# Side-chain changes in a minibinder for a DUF6950 domain-containing protein

The target is a DUF6950 domain-containing protein from Hyphomicrobiales.

Target sequence: MNADLGAFLRALAATEFAWGTKDCALVIADWWEANHGSDPAFYLRETYSSQAECHAVLEREGGLGRLVSRLARSVGAIRSSGDKAGDFGIIRHGGRHLAAIRTQSGRWAVKGEKCVTALKNPKVVAAWHV

Starting binder sequence: MSKKQKKALEKLTKLFIPIALDENNKEKKKEFKKIQKKYFGDDPVVLISEEHVKEYFKKHKEFSKEEKEKVLKKLKNLDENEFMKLVFQ

Here is the predicted structure of the unmutated complex.
């Protein structure tokens, strides 16, 4: 982990959620870029701008989990159980799959509309070291 | 977020300001926990951001420049773990 997780999450909380620019999947790509200097999701940015368009993109990609797994594989990210601060992945919470980043307190940060929320002990579906 | 959760976020931001100015404000911490639990549940925990506070200050002029600067400076350096300790401990 080469970037400041706390600074990243504070900046993320200040940013408005926007489909196709700052959504939960693209936030994970932003986190990778902050640590490694490359954007694995560059081809997705600004290709959609609504929830409906995002759902169509995710459907074409085989779902959020497959999309994130494919992006992680494309950059050579190492699989994790989600046990280290800065790990990223897919969690399950409230019957939904969400892209999330593990915090230093051991919660999982998810981008909300105008906030960041920290979830306690969600089901970790798949995770990678950043 | 629901309309009720959006209003609750504003209430949480309002409560955070006195907590940031006085870390011993047990009354405001208790109310923060109550609102958080009622509208967001025991999980997730909503993190108050610098933007939330800036938007609140635009609407509310009762705070001095010194108070605003102190709150915003505290938020700049407050990571998620420290936020949890400040508000919930």
């Amino acid at each position: 982990m080469n970037a400041d997780l706390g600074a990243f999450l504070r900046a993320l909380a200040a940013t408005e959620f926007a489909w196709g620019t700052k959504d939960c999947a693209l936030v994970i790509a932003d986190w990778w870029e902050a640590n490694h200097g490359s954007d694995p999701a560059f081809y997705l940015r600004e290709t959609y701008s609504s929830q409906a368009e995002c759902h169509a993109v995710l459907e074409r990609e085989g779902g959020l989990g497959r999309l994130v797994s494919r992006l992680a594989r494309s950059v050579g990210a190492i699989r994790s159980s989600g046990d280290k601060a800065g790990d990223f992945g897919i969690i399950r919470h409230g019957g939904r799959h969400l892209a999330a980043i593990r915090t230093q307190s051991g919660r999982w940060a998810v981008k909300g509309e105008k906030c960041v929320t920290a979830l306690k002990n969600p089901k970790v579906v798949a995770a990678w070291h950043v | 977020m629901s309309k009720k959760q959006k209003k609750a976020l504003e209430k949480l931001t309002k409560l955070f300001i006195p907590i940031a100015l006085d870390e011993n404000n047990k009354e405001k911490k208790k109310e923060f926990k109550k609102i958080q639990k009622k509208y967001f549940g025991d999980d997730p925990v909503v993190l108050i951001s610098e933007e939330h506070v800036k938007e609140y200050f635009k609407k509310h002029k009762e705070f001095s420049k010194e108070e605003k600067e102190k709150v915003l400076k505290k938020l700049k350096n407050l990571d998620e773990n420290e936020f949890m300790k400040l508000v919930f401990q």

Each effect reported here reflects how a model rates a predicted interface, so structures and outcomes alike are computed, not measured.

## Leu9→Tyr

Leu9→Tyr, in the binder's first helix, is a predicted loss against the starting sequence, which serves as the working design. An aliphatic side chain gives way to a larger aromatic ring with a hydroxyl. The model cannot place either version on the target with confidence, so there are no dependable contacts to explain the difference.

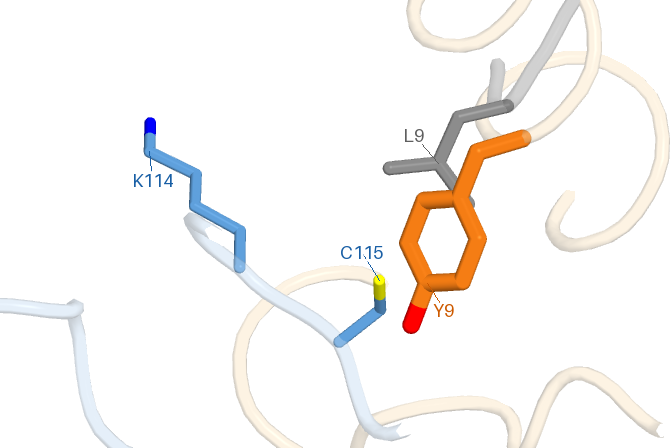
Leu9→Tyr, with the old side chain in gray, the new one in orange, and target residues Lys114 and Cys115 in blue. The close-ups each come from a single predicted structure, whose polar contacts are dashed; the text counts only contacts that most of the models share.

## Val45→Leu

With Val45→Leu in its strand, the binder is less likely to bind, by the model. Its position on the target stays uncertain. Valine branches at the beta carbon and generally suits strands better than leucine does, so a backbone preference may be involved, though that is only an inference.

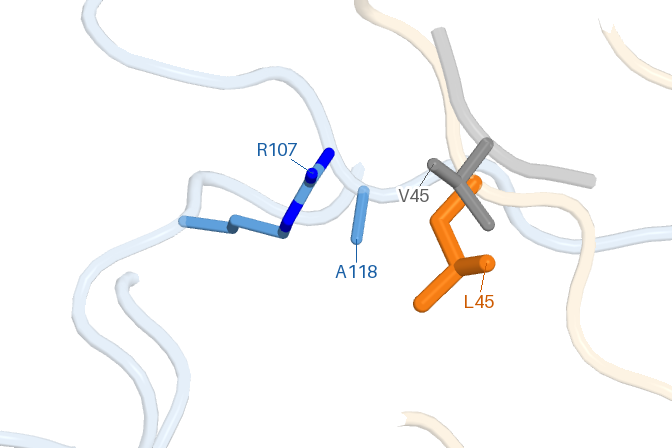
Val45→Leu, shown with target residues Arg107 and Ala118.

## Leu9→Phe/Val45→Glu

The pair Leu9→Phe/Val45→Glu is predicted to be harmful. It puts a ring in the binder's first helix and a negative charge in its strand, and no reliable complex emerges. Neither change is tested alone, so the loss cannot be divided between them.

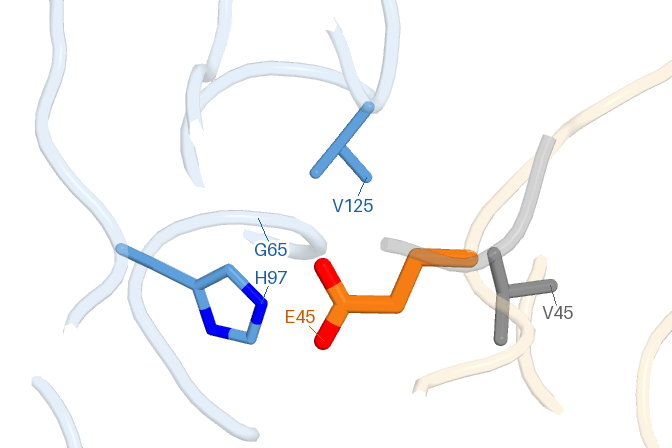
Val45→Glu, with the old binder laid onto the new pose and target residues Gly65, His97 and Val125 drawn.

## Asn24→Asp/Val45→Asp

Asn24→Asp/Val45→Asp adds acids to a binder loop and to the strand, and gives a predicted loss. The docking is again unresolved. Aspartate is a poor strand former, which fits the idea that position 45 prefers valine, but the loop change could also contribute.

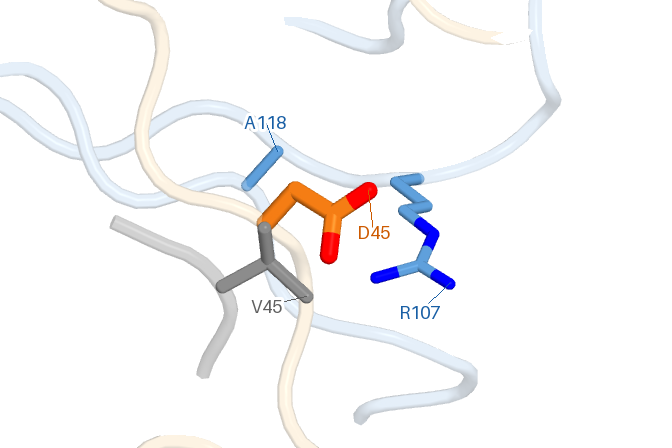
Val45→Asp, shown with target residues Arg107 and Ala118.

## Glu51→Pro/Glu80→Trp

The model rates Glu51→Pro/Glu80→Trp as less likely to bind than the working design. The binder's third and fifth helices each give up an acid, one for a residue that restricts the backbone and the other for a bulky indole. Without a trustworthy complex, the cause stays open.

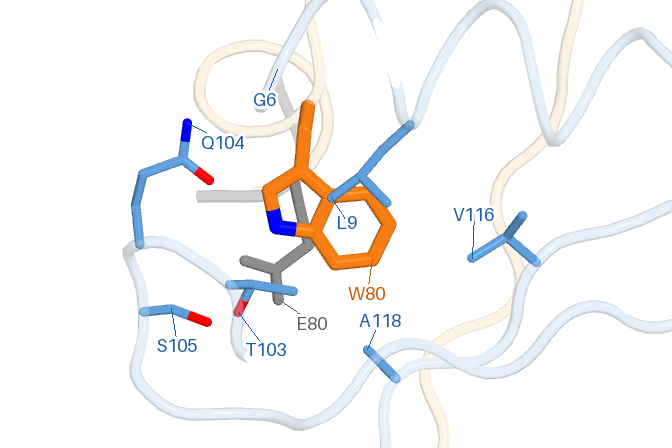
Glu80→Trp, with target residues including Thr103, Gln104 and Ser105.

## Leu47→Lys

A predicted loss follows from Leu47→Lys, in the loop just after the binder's strand. Lysine replaces a compact hydrophobic group with a flexible, charged chain. That may remove useful nonpolar surface, but the binder's placement is too uncertain to say what either side chain touches.

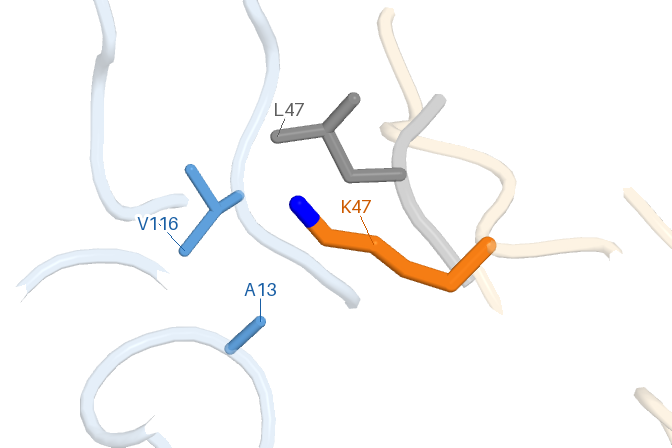
Leu47→Lys, shown with target residues Ala13 and Val116.

## Ser49→Glu/Lys76→Arg

Ser49→Glu/Lys76→Arg is predicted to be harmful. The first change makes a small binder loop residue longer and acidic, while the second keeps a positive charge in the fourth helix. The serine replacement is chemically the larger step, but no reliable contacts single it out.

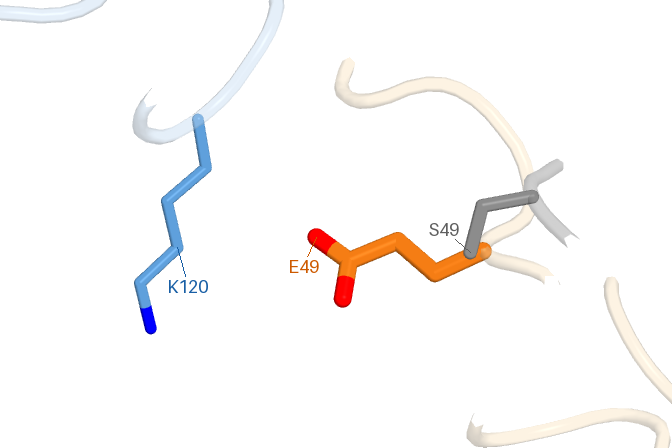
Ser49→Glu, with the old binder laid onto the new pose and target residue Lys120 drawn.

## Asn81→Ser

Asn81→Ser, in the binder's fifth helix, is predicted to be harmless, with essentially no effect either way. One neutral polar side chain replaces another, and the model still finds no convincing way to seat the binder. The working design keeps its asparagine.

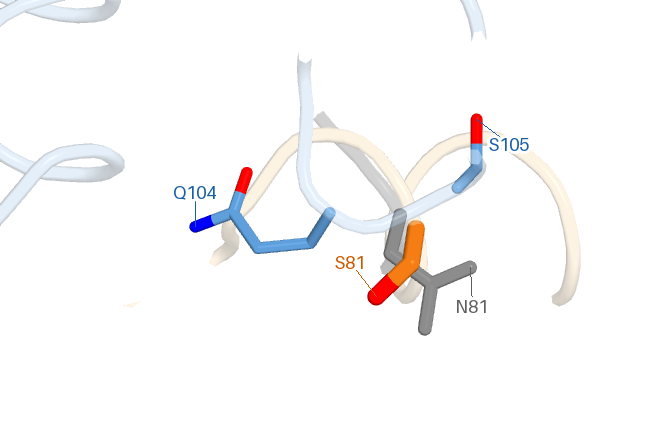
Asn81→Ser, shown with target residues Gln104 and Ser105.

## Leu47→Phe/Asp79→Lys

Two binder loop changes, Leu47→Phe/Asp79→Lys, together give a predicted loss. Position 47 stays hydrophobic but grows, and position 79 reverses its charge. The modelled complex is too doubtful to explain the result, and the starting sequence remains the working design.

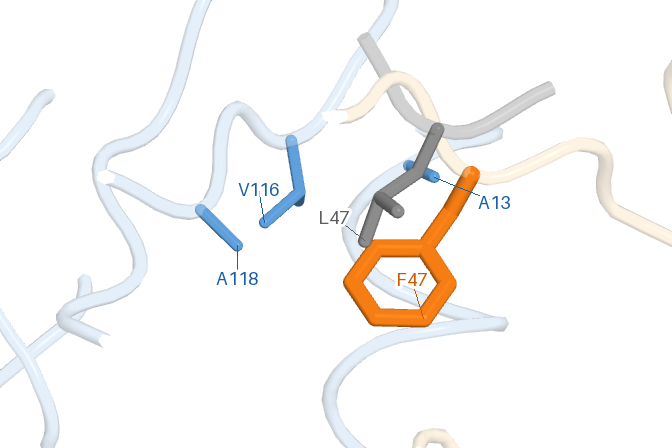
Leu47→Phe, shown with target residues Ala13, Val116 and Ala118.

## Lys6→Glu/Pro44→Val

Lys6→Glu/Pro44→Val gives a large predicted gain. Where the earlier binder has no settled position, this one docks confidently. Its Glu6, in the first helix, only grazes target Lys114, while its Val44, in the strand, rests against Thr117 in a target strand.

A plausible reading is that valine favors the extended backbone needed to lie alongside another strand, whereas proline's ring tends to interrupt it. Reversing the charge at position 6 might also ease the approach to target Lys114. This design cannot separate the two effects, and both changes enter the working design.

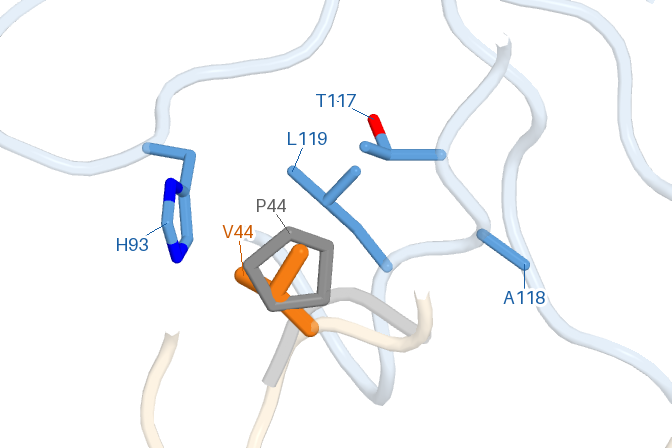
Pro44→Val, shown with target residues His93, Thr117, Ala118 and Leu119.

## Asn81→Asp

Asn81→Asp is predicted to be helpful and is carried forward. The binder's asparagine makes only glancing contact with target Ser105, whereas the aspartate sits against both Gln104 and Ser105 in that target loop.

Other contacts appear as well. Binder Asp79 forms a salt bridge with target Arg10, and binder Ser49 and Glu80 hydrogen-bond to the backbones of target Ala13 and Ser105, respectively. Aspartate often stabilizes the first turn of a helix, so it may steady this part of the binder. The lack of a gain from serine would fit a role for charge, although that change was made before the binder docked reliably.

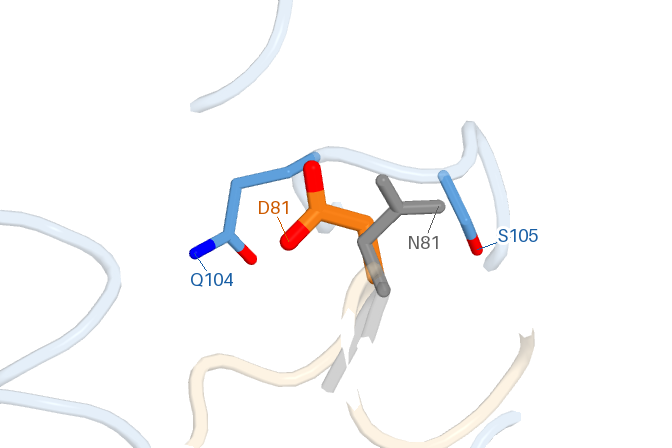
Asn81→Asp, shown with target residues Gln104 and Ser105.

## Asp43→Tyr/Met84→Tyr

With Asp43→Tyr/Met84→Tyr, the design is far less likely to bind, by the model. In the working design, Asp43 lies just before the binder's strand, hydrogen-bonding to target His93 and pairing its backbone with that of target Lys120. Binder Met84, in the fifth helix, leans on target Arg107.

The double tyrosine version has no dependable placement. The rings may be too bulky for these sites, or the bond to His93 may be missed, but neither change can be blamed alone.

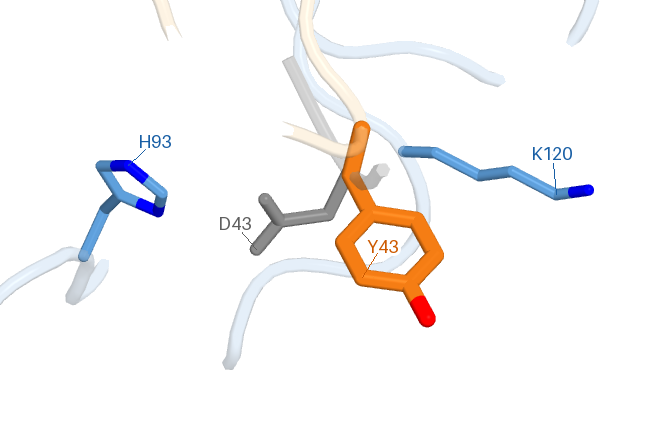
Asp43→Tyr, shown with target residues His93 and Lys120.

## Leu78→Asp

A large predicted loss comes with Leu78→Asp, in the loop between the binder's fourth and fifth helices. Leucine only brushes target Arg10, yet with aspartate the model can no longer place the binder confidently, despite the apparent charge match.

So slight a contact does not account for the result. Leucine may instead support the binder's own packing and help position its neighbors Asp79, Glu80 and Asp81, a job that a short charged side chain would do poorly.

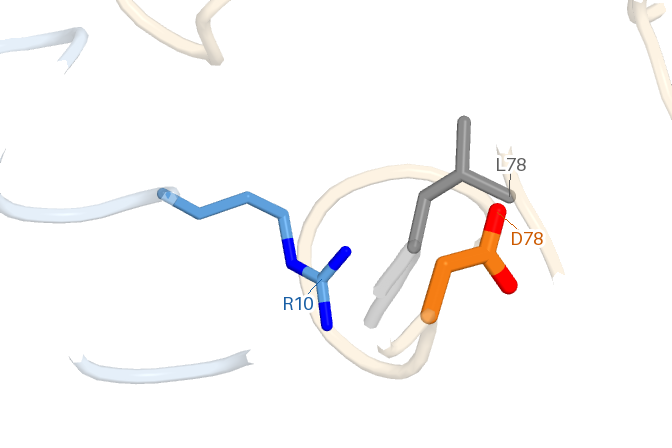
Leu78→Asp, shown with target residue Arg10.

## Glu51→Tyr/Leu78→Trp

Glu51→Tyr/Leu78→Trp is predicted to be harmful, although both new residues add contacts. Binder Tyr51 keeps the glutamate's packing against target Ala14 and also touches and hydrogen-bonds to target Glu16. Binder Trp78 lies against target Ala13, and its backbone bonds to target Arg10, which leucine scarcely reaches. Binder Leu9 picks up target Cys115.

In exchange, binder Asp79 loses its salt bridge to target Arg10, Glu80 its bond to the target's Ser105 backbone, and Asp81 its packing against target Gln104. The likely lesson is that the contacts of this acidic stretch matter more than the added ones.

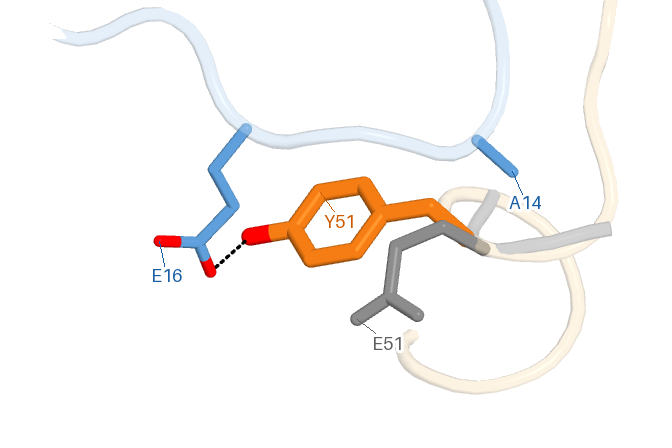
Glu51→Tyr, shown with target residues Ala14 and Glu16.

## Asp79→Ile

On its own, Asp79→Ile produces a large predicted loss. The binder's aspartate sits against Gly6 in a target helix and pairs with the positive charge of target Arg10. With isoleucine, the whole docking becomes uncertain. A branched hydrocarbon cannot make that salt bridge and may also fit the loop badly, which suggests that a small acid suits this site.

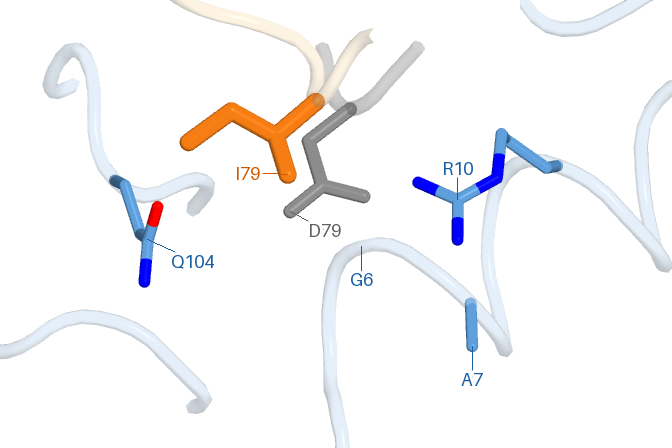
Asp79→Ile, shown with target residues Gly6, Ala7, Arg10 and Gln104.

## Val44→Pro/Asn77→Glu

The model finds Val44→Pro/Asn77→Glu much less likely to bind. Binder Val44 packs against target Thr117 and Leu119, while proline only skims Thr117 and Ala118. At position 77, in the binder's fourth helix, both side chains have marginal contact with target Arg10.

Binder Asp43 also loses its backbone bond with target Lys120, Ser49 its bond to target Ala13, and Asp79 its packing against target Gly6. Binder Glu6 ends up near the like charge of target Glu113. The pattern supports the idea that proline disturbs strand pairing, though a contribution from Glu77 cannot be excluded.

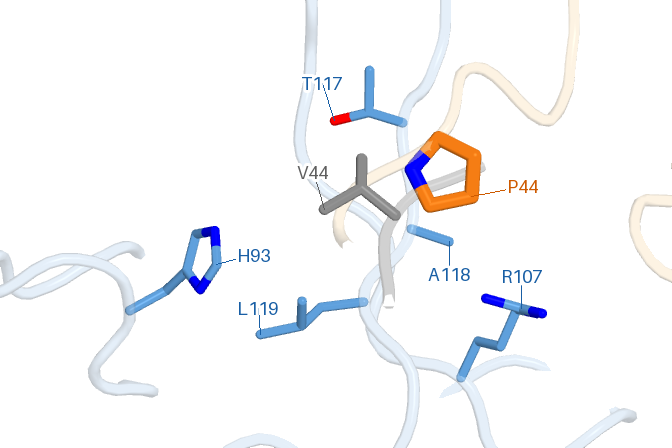
Val44→Pro, with target residues including Thr117, Ala118 and Leu119.

## Leu75→Gln

Leu75→Gln, in the binder's fourth helix, is predicted to be very harmful. Leucine has only a light contact with target Arg10, and glutamine has no consistent target partner. Further along, binder Asp81 stops packing against target Ser105.

These differences seem small for such a loss. As at position 78, the leucine may help hold the binder's fold together, with a polar replacement shifting the acidic stretch that follows.

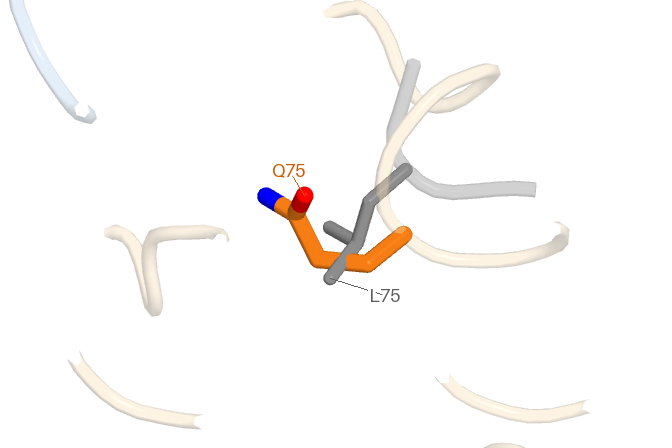
Leu75→Gln, with no target residue near enough to be drawn.

## Asp79→Asn/Met84→Ser

The outcome of Asp79→Asn/Met84→Ser is a predicted loss. Binder Asn79 has roughly aspartate's shape without its charge, and the salt bridge gives way to faint contacts with target Gly6, Arg10 and Gln104. Binder Ser84 hydrogen-bonds to target Arg107, where methionine provides packing.

Target Arg107 also gains a salt bridge from binder Glu80 and packing from binder Val45, and binder Leu9 meets target Cys115. However, binder Ser49 and Glu80 lose their bonds to the target backbone, and Asp81 no longer rests on target Gln104. The extra attention to Arg107 apparently fails to compensate, though the two changes are not separated here.

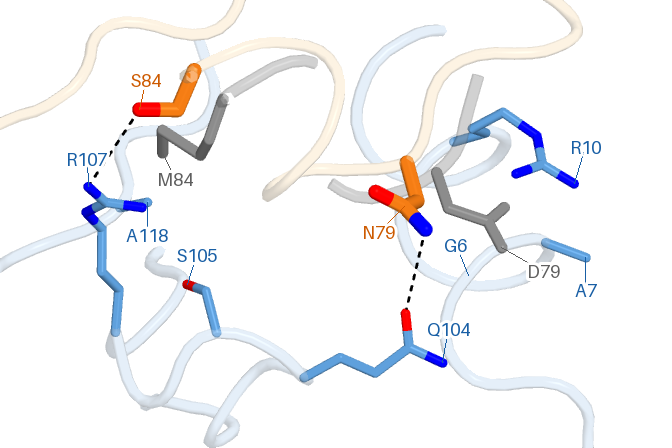
Asp79→Asn/Met84→Ser, with target residues including Gly6, Arg10, Gln104 and Arg107.

## Ser49→Thr/Glu80→Met

Ser49→Thr/Glu80→Met leaves the design far less likely to bind, by the model. In the working design, Ser49 nestles against target Ala13 and bonds to its backbone. Binder Glu80 packs against target Thr103 and hydrogen-bonds to Thr103 and Ser105, including the latter's backbone.

After the changes, no reliable complex remains. Methionine cannot reproduce the carboxylate's hydrogen bonds, and threonine's extra methyl may crowd a close fit. Either or both could be responsible.

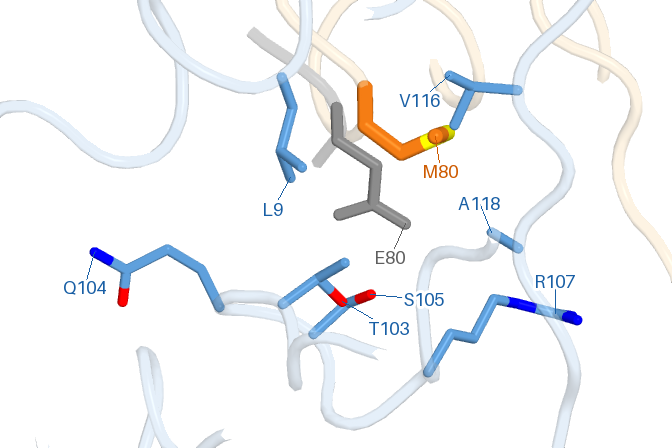
Glu80→Met, with target residues including Thr103, Gln104, Ser105 and Arg107.

## Lys6→Glu/Pro44→Val/Asn81→Asp and the target's preferences

The best design overall carries Lys6→Glu/Pro44→Val/Asn81→Asp. It shows a large predicted gain over the start and has a confidently modelled interface.

Final binder sequence: MSKKQEKALEKLTKLFIPIALDENNKEKKKEFKKIQKKYFGDDVVVLISEEHVKEYFKKHKEFSKEEKEKVLKKLKNLDEDEFMKLVFQ

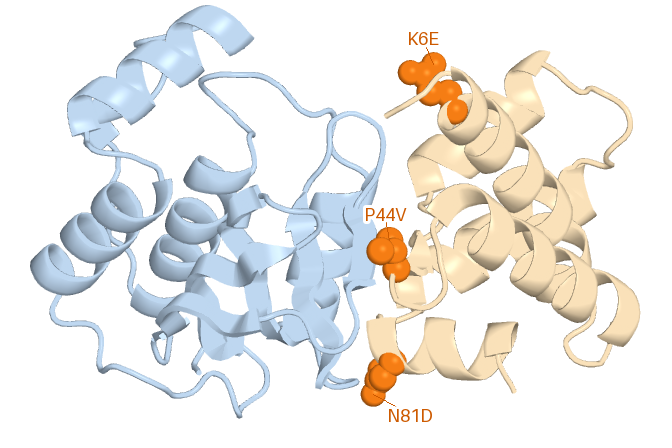
The whole final complex, with the target in pale blue, the binder in pale orange, and side chains that differ from the start as orange spheres.

The predictions favor a binder that pairs with the target's strand. Binder Asp43, Val45 and Leu47 make backbone hydrogen bonds with target Lys120, Ala118 and Val116, respectively. Among the residues tried, beta-branched valine is preferred at 44 and 45 and hydrophobic leucine at 47, while Asp43 offers a polar partner to target His93. Nearby, the binder's small Ser49 reaches the backbone of target Ala13, and binder Met1, Leu9, Val46 and His52 cover target Lys114 and Cys115.

They also favor three consecutive binder acids: Asp79 for the salt bridge to target Arg10, Glu80 for hydrogen bonds to target Thr103 and Ser105, and Asp81 against target Gln104 and Ser105. Binder Met84 adds packing against target Arg107.

By the model, the things to avoid are proline in the pairing strand, loss of the acids at 79 and 80, and polar replacements for binder Leu75 and Leu78, which matter despite hardly meeting the target. Larger aromatic side chains that add contacts are also disfavored when the design gives up those of the acidic stretch.